Fitting a nanobody to a helical site on a STAS domain

A surface that mixes exposed hydrocarbon with charges of both signs poses a double problem: a partner must cover the nonpolar parts without stranding the polar groups among them. The target here, a STAS domain-containing protein from Leptospira, presents such a site, formed mostly from helices and their adjoining loops. All structures here are computed, so every effect on binding is a prediction and not a measurement.

The target sequence, which may be one domain of the protein, is: MQELPYEIEQEKVNGTVIVQIKGRMESGPLDKITQTILDEMIAPDRKFLVLDFSELRYISSLGIRMILDVKMSLQKKSKEVALVGVSSSISQVFHLLGLSGAFQFYDSRQDALKYYEENSKK

The starting nanobody is: QVQLVESGGGLVQAGGSLRLSCVVSGSDLSKYIMGWYRQAPGKQRELVAAINFKDLTIYVDSVKGRFTISKDNAKKTVYLQMNSLKPEDTADYFCNLLILGDSFGEVWGQGTQVTVSS

A model of the two together, with the target as the first chain:
Amino acid sequence: MQELPYEIEQEKVNGTVIVQIKGRMESGPLDKITQTILDEMIAPDRKFLVLDFSELRYISSLGIRMILDVKMSLQKKSKEVALVGVSSSISQVFHLLGLSGAFQFYDSRQDALKYYEENSKK
Amino acid sequence: QVQLVESGGGLVQAGGSLRLSCVVSGSDLSKYIMGWYRQAPGKQRELVAAINFKDLTIYVDSVKGRFTISKDNAKKTVYLQMNSLKPEDTADYFCNLLILGDSFGEVWGQGTQVTVSS
């Protein structure tokens, strides 16, 4: 039986791009996800990325590498990324890897959007 | 098999500098994210800085502006320049390749101790 490993949905809220990834972030088309995200973040007024993991069931080391590569690319351009809706099991992966301090985590899209709205007025 | 050998640690006064090196054998640096991690007594190992195959970098907030990660692919060596050292930087420092699965996180060197006296 074959199953697509993931689905991607995206939307924009003002200067924030929201990308929701559902299912399993593992090997295969991860470079396509990376390219899609970076292409959406090219515009100068798009300063904030939210990665919504609320329906993410699994993430591989390559998936974590992809997220870290995205964060590094955006940080170079003074853009920010936050992770939202990370399950306890996936959060534990970040802790075991020692990467919890490398990312900003929020419980929901609304929390991340509120933070970015408040910090965009600075 | 992959081996990692860290060096360059030592005792230094607050405000001082150290340069750590990590020599990697048995693998090609160019396809991995390389990380420097630290572990203080009684604490979990935490990321300090990372560098990817395009030489893009990330730093945790506590070291941003003070530490610089770099690499030399030809020498298979990753460096961590540590400036303006603080006593809270005292820890064992390790470099690592990002590996996931059965062998994830299990390829670590012996580390190099950094002690920053006040």

Residues are numbered sequentially along each chain, not by an antibody scheme. The nanobody's first two binding loops, CDR1 and CDR2, lie along a target helix bearing Arg65, Leu68, Asp69, Lys71, Met72 and Lys76. The third, CDR3, reaches target Ser61 and Leu97, while the nanobody's framework meets target Gly98 and Leu99. Each round mutates the best design so far and is judged against it. All mutations are in the nanobody.

The first round makes Asn52Tyr in CDR2, and the variant comes out far behind in the prediction. Asn52 forms a hydrogen bond with target Asp69 and rests against Met72, whereas the tyrosine variant cannot be placed reliably on the target. A large ring probably does not fit where the small amide sits.

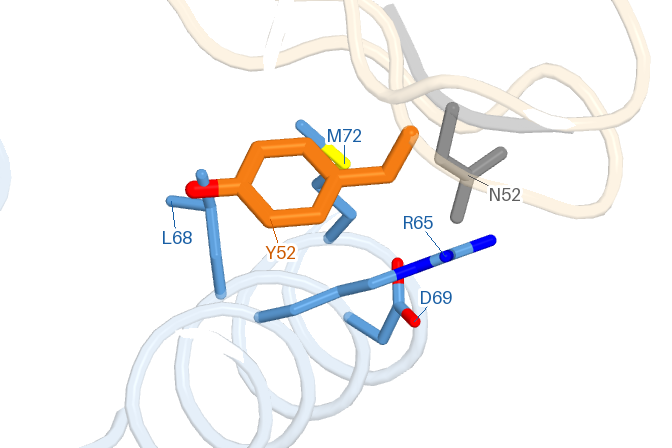
Asn52Tyr laid onto the earlier pose, with the old side chain gray, the new one orange and target Arg65, Leu68, Asp69 and Met72 blue. Dashes in these pictures mark polar contacts in a single prediction; the discussion ignores those that don't recur across predictions.

Ile51Val, one position earlier in CDR2, leaves predicted binding about the same. Either side chain only grazes target Met72, so the deleted carbon seems to do little. Elsewhere, nanobody Ile99 gains contact with target Ser61, and the backbone of nanobody Lys31 loses its hydrogen bond to target Arg65. The mutation is not kept.

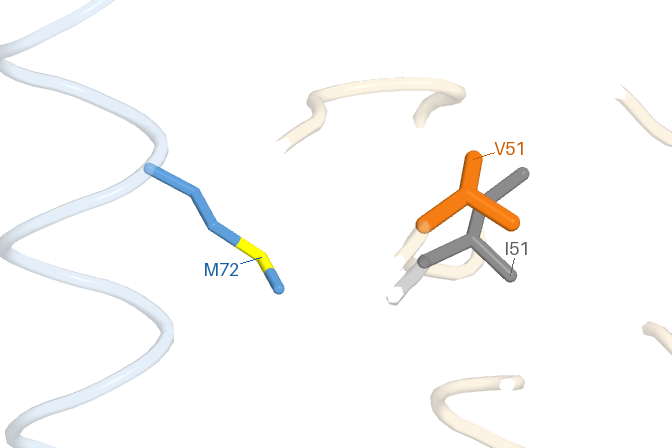
Ile51Val beside target Met72.

The third round pairs Leu98Thr with Leu100Arg in CDR3, and the prediction is essentially level. Position 98 goes from no steady contact to a light touch on target Leu68, while position 100 gives up its contact with target Ser61. Between them, Ile99 settles against target Arg65, perhaps offsetting that loss. Both leucines stay.

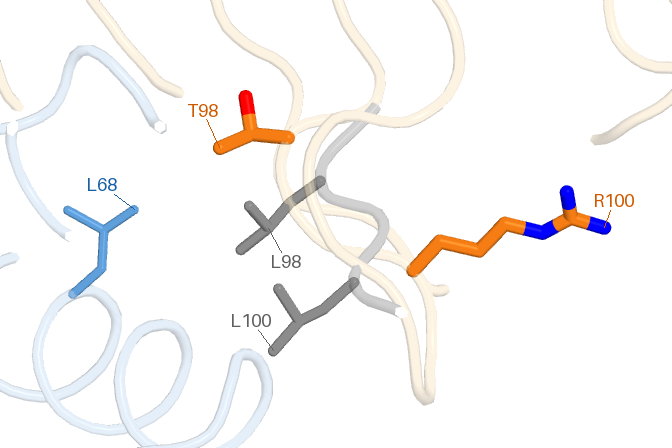
Leu98Thr and Leu100Arg with target Leu68, the old binder laid onto the new pose.

Ile33Val in CDR1 and Ile58Asn in CDR2 are together computed to be strongly unfavorable. Ile33 covers target Arg65 and Leu68, and Ile58 covers target Lys71 and Met72; the double mutant has no dependable modeled position. Stripping hydrocarbon from two contacts on one helix is a plausible cause, though the share of each mutation is unknown.

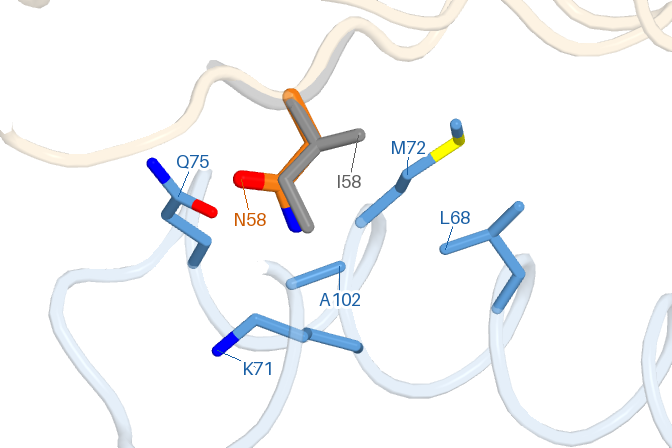
Ile58Asn laid onto the earlier pose, with target Leu68, Lys71, Met72, Gln75 and Ala102.

With Phe104Pro in CDR3, the nanobody is predicted to bind about as well as before. Proline lies against target Leu97 just as phenylalanine does, suggesting that a smaller nonpolar ring can serve this contact. The starting nanobody remains the best design so far.

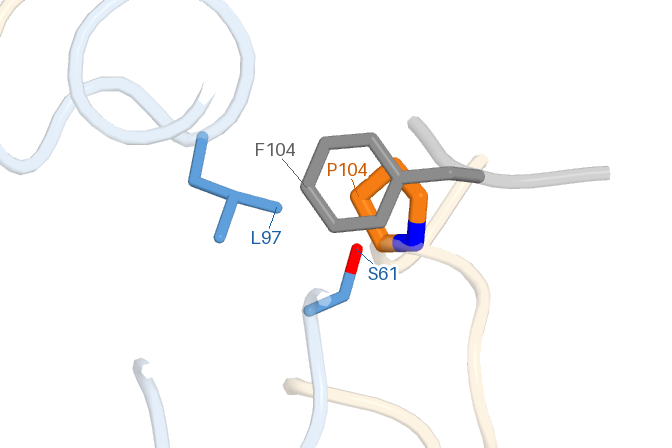
Phe104Pro with target Ser61 and Leu97.

The sixth round introduces Phe53Asp in CDR2, which comes out far ahead in the prediction. The phenyl ring leans on target Arg65, whereas aspartate forms a salt bridge with it. The new carboxylate also sits near target Asp69, but attraction to the arginine apparently outweighs that repulsion. CDR3 gains contacts too, with its Leu98 meeting target Leu99 and its Ile99 meeting target Ser61 and Arg65. Asp53 is carried forward.

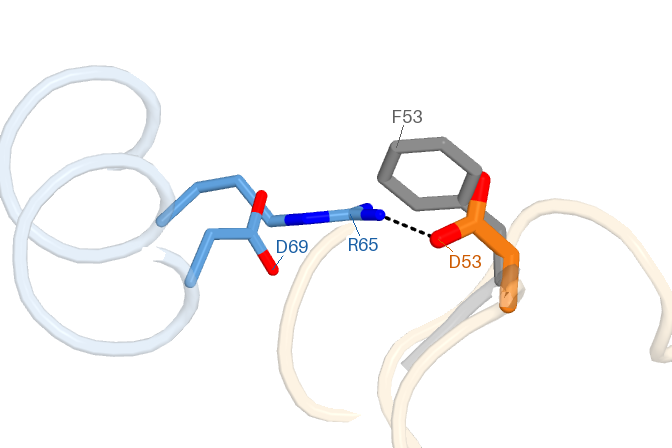
Phe53Asp with target Arg65 and Asp69.

On this new background, Leu56Glu in CDR2 is predicted to bind worse. Leucine spans target Met72, Ser73 and Lys76. Glutamate keeps the first two but loses the lysine, despite their opposite charges, which suggests that nonpolar coverage matters more here. Nanobody Ile58 gains contact with target Leu68 and Ala102, but CDR3 loses contacts with target Ser61 and Leu99.

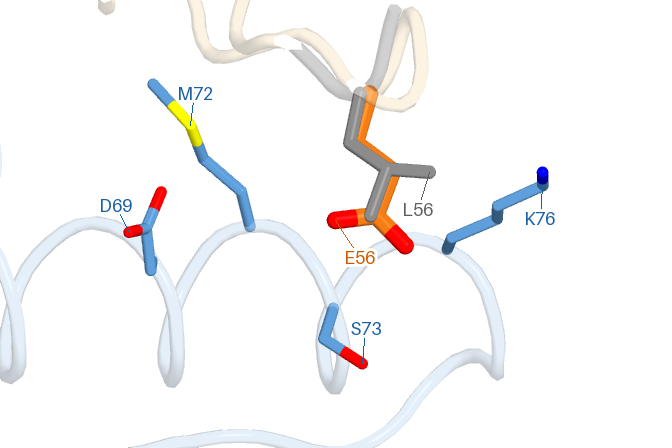
Leu56Glu with target Asp69, Met72, Ser73 and Lys76.

Thr57Ile in CDR2, combined with Phe104Arg in CDR3, comes out behind in the prediction. Position 57, previously just brushing target Met72 and Gln75, gains a hydrogen bond from its backbone to Gln75. In the best design so far, Phe104 lies against target Ser60, Ser61, Ile64 and Leu97, and arginine holds none of these contacts. The backbones of nanobody Asp102 and Ser103 also lose hydrogen bonds to target Ser61. A loosened CDR3 is a likely explanation, although the two mutations are not separated.

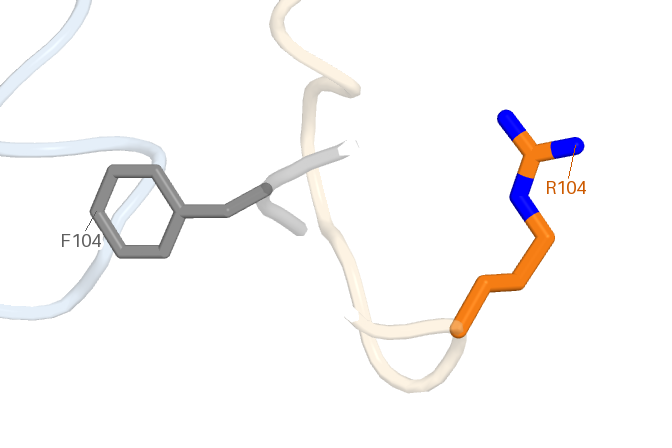
Phe104Arg, the old binder laid onto the new pose, with no target residue near enough to draw.

In the ninth round, Asn52Asp in CDR2 and Ile99Thr in CDR3 are computed to be highly unfavorable as a pair. Beforehand, Asn52 bonds to target Asp69 and touches Met72, and Ile99 rests on target Ser61 and Arg65. Afterward, no trustworthy arrangement of the complex emerges. Asp52 would replace a hydrogen bond donor with a negative charge beside both target Asp69 and the nanobody's own Asp53. That could explain the result, but the threonine may contribute.

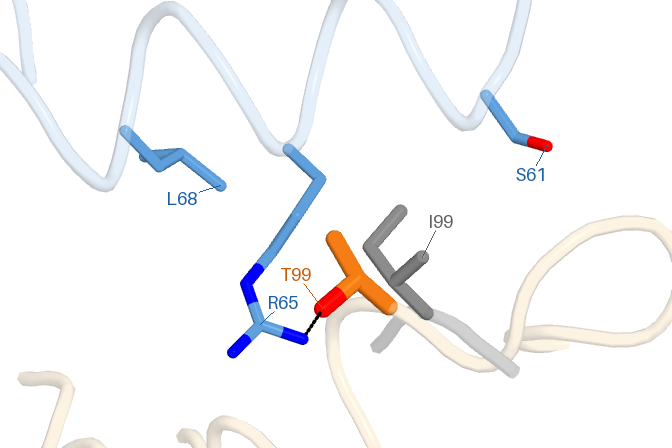
Ile99Thr with target Ser61, Arg65 and Leu68.

The adjacent CDR2 mutations Ile51Phe and Asn52Trp give a nanobody predicted to bind far worse. The original residues supply a faint touch on target Met72 from Ile51, and the bond to Asp69 and contact with Met72 from Asn52. The variant's placement is too uncertain to assign contacts. Crowding at position 52 would agree with the tyrosine result, though the added ring at 51 could also disturb the loop.

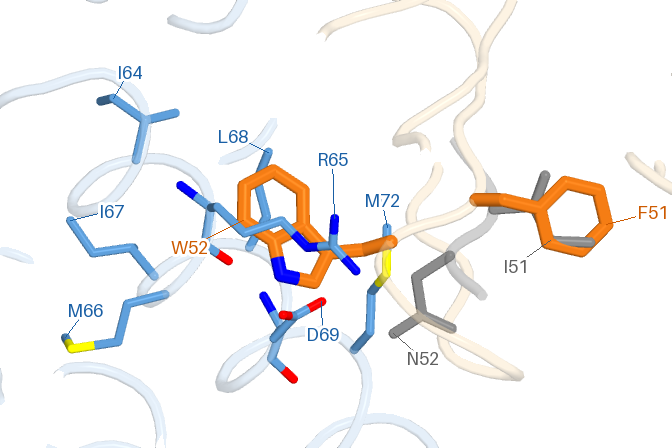
Ile51Phe and Asn52Trp laid onto the earlier pose, with target Ile64 through Asp69 and Met72.

Leu56Arg in CDR2 falls far behind in the prediction. Arginine still reaches target Met72 and Lys76 but lacks leucine's contact with Ser73. That small difference hardly accounts for so large an effect; placing a positive charge beside the lysine may add to the cost.

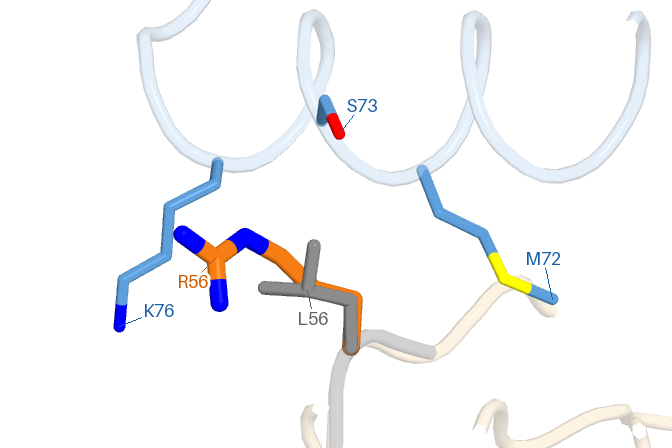
Leu56Arg with target Met72, Ser73 and Lys76.

The twelfth round makes Leu56Ile at the same position, and it too is predicted to bind far worse. Isoleucine keeps target Met72 and Lys76 and loses Ser73. Although nanobody Ile33 gains contact with target Met72, Asn52 loses its bond to target Asp69, and nanobody Ile58 and Ile99 part from target Lys71 and Ser61, respectively. Branching nearer the backbone may shift how the loop sits. All three replacements cover less of the helix than leucine does, so shape appears to matter as well as polarity.

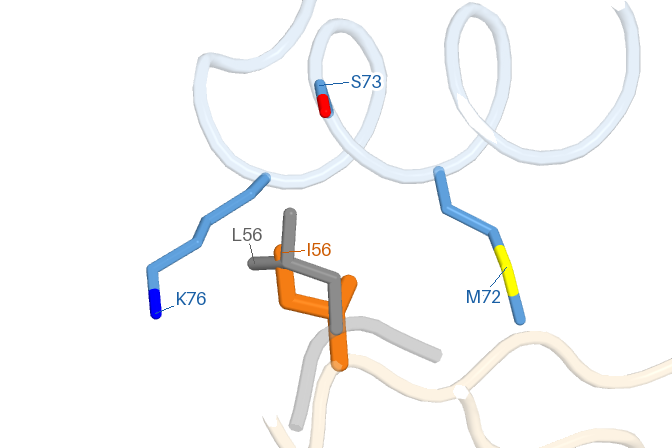
Leu56Ile with target Met72, Ser73 and Lys76.

Ile99Val in CDR3 is computed to be roughly neutral and is not adopted. The shorter side chain loses isoleucine's contacts with target Ser61 and Arg65, so these appear dispensable. This points further toward Asp52 as the trouble in the ninth round, although threonine is more polar than valine.

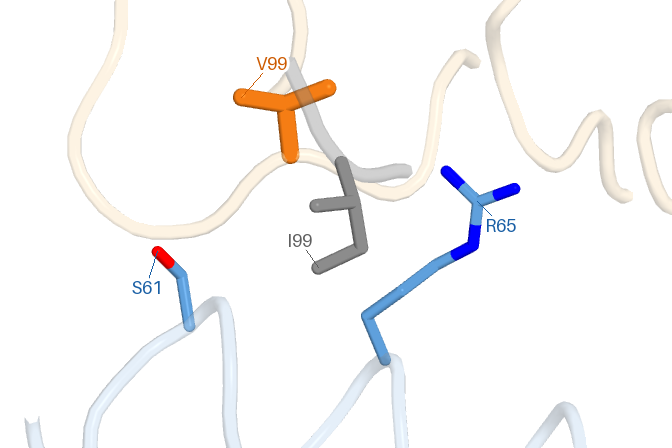
Ile99Val with target Ser61 and Arg65.

Two CDR1 mutations, Lys31Asp and Ile33Asn, together come out far behind in the prediction. Position 31 loses its backbone hydrogen bond to target Arg65, and position 33 trades contact with target Arg65 and Leu68 for a hydrogen bond to Asp69. The salt bridge from nanobody Asp53 also disappears, as do CDR3 contacts from Leu98 to target Leu99 and from Ser103 to target Ser61. Adding an acid near the arginine might seem helpful, yet this pair appears to dismantle the arrangement that holds it.

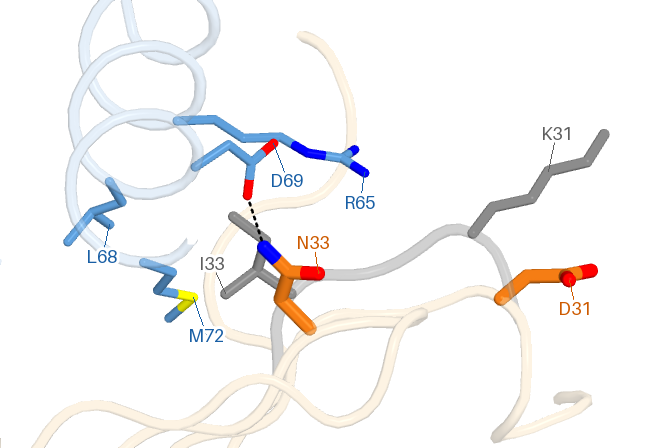
Lys31Asp and Ile33Asn with target Arg65, Leu68, Asp69 and Met72.

Gly101Ser in CDR3 is computed to be unfavorable. Glycine only skims target Ser61 and Leu62, and serine skims Ser61 alone. The clearer changes are nearby, where nanobody Ser103 loses its backbone bond to target Ser61 and Phe104 leaves target Ile64. Glycine allows backbone angles that other residues resist, and the loop may need that freedom.

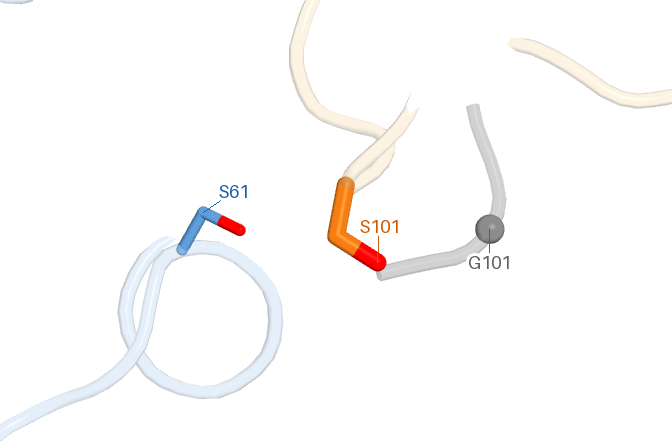
Gly101Ser with target Ser61, the old binder laid onto the new pose.

In the sixteenth round, Ile58Leu in CDR2 is predicted to bind better. Both isomers lie against target Lys71 and Met72, so the partners alone do not explain the gain. Leucine may fit their flexible side chains more comfortably, and nanobody Asp53 is no longer close to the like charge of target Asp69. Leu58 joins Asp53 in the best design so far.

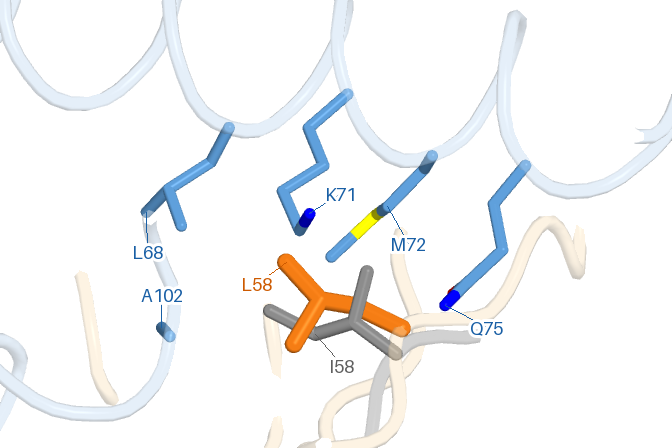
Ile58Leu with target Leu68, Lys71, Met72, Gln75 and Ala102.

Leu98Met in CDR3 makes no appreciable difference to the prediction. Leucine by now sits against target Leu68 and Leu99, while methionine touches them only lightly, and nanobody Asp102 loses its backbone bond to target Ser61. These losses seem to cost little, and the best design so far is unchanged.

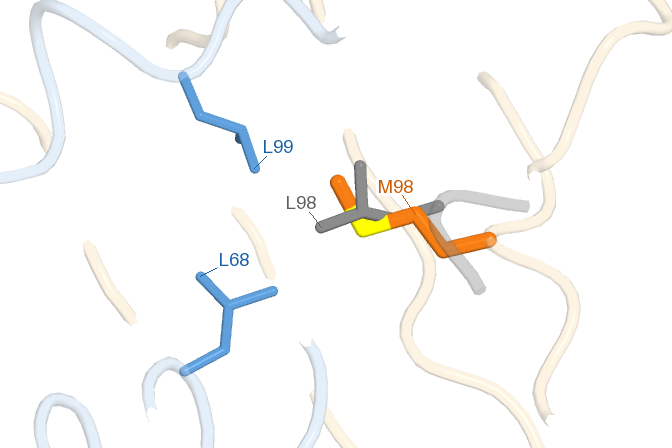
Leu98Met with target Leu68 and Leu99.

Leu98Met together with Glu106Gln, also in CDR3, comes out ahead in the prediction. Methionine again makes only light contact with target Leu68 and Leu99. Glu106 has no steady partner, but glutamine lies against target Leu97 and forms a hydrogen bond with its backbone. Nanobody Leu100 gains contact with target Ser61 and Ile64. Against this, nanobody Gln44, Ile99 and Asp102 lose their respective contacts with target His95, Arg65 and Ser61, and Asp53 is again near target Asp69. Since Leu98Met alone is neutral, the gain probably comes from the glutamine, whose amide can donate a hydrogen bond as a carboxylate cannot. Whether it needs the methionine is untested, and both are kept.

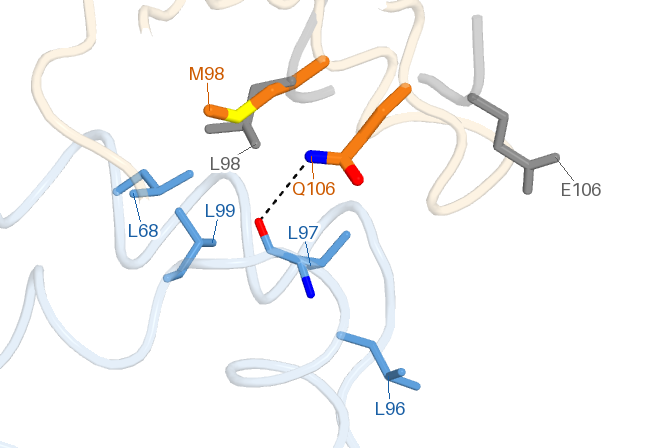
Leu98Met and Glu106Gln with target Leu68, Leu96, Leu97 and Leu99.

The best design overall carries Phe53Asp, Ile58Leu, Leu98Met and Glu106Gln, and it is predicted to bind far better than the starting nanobody, with a confidently modeled interface.

Its sequence is: QVQLVESGGGLVQAGGSLRLSCVVSGSDLSKYIMGWYRQAPGKQRELVAAINDKDLTLYVDSVKGRFTISKDNAKKTVYLQMNSLKPEDTADYFCNLMILGDSFGQVWGQGTQVTVSS

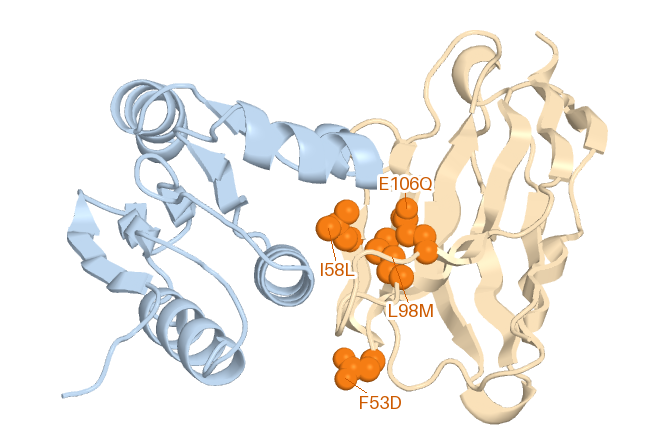
The whole final complex, with the target pale blue, the nanobody pale orange and the side chains that differ from the start as orange spheres.

Along the target helix, the predictions favor short polar side chains at the central charges, with nonpolar ones around them. Target Arg65 takes a salt bridge from Asp53, a backbone hydrogen bond from Lys31 and cover from Ile33, while target Asp69 pairs with the small neutral amide of Asn52. Around target Met72, leucine is preferred at nanobody positions 56 and 58, in both cases even over isoleucine.

Across the rest of the site, the favored design relies heavily on backbone hydrogen bonds. Nanobody Tyr37 and Gln106 bond to the backbone of target Leu97, and nanobody Leu47 pairs backbone to backbone with target Gly98. CDR3 holds target Ser61 through the backbones of its Gly101 and Ser103, with its Leu100 and Phe104 supplying nonpolar contact. Nanobody positions 51 and 98 through 100 tolerate some change, and 104 accepts proline in the starting design.

The predictions argue against bulk at nanobody position 52, charge or branching near the backbone at 56, and serine in place of glycine at 101. Less certainly, because the evidence comes from paired mutations, they also disfavor an acid at 31 or 52, smaller or polar residues at 33 and 58, and arginine at 104.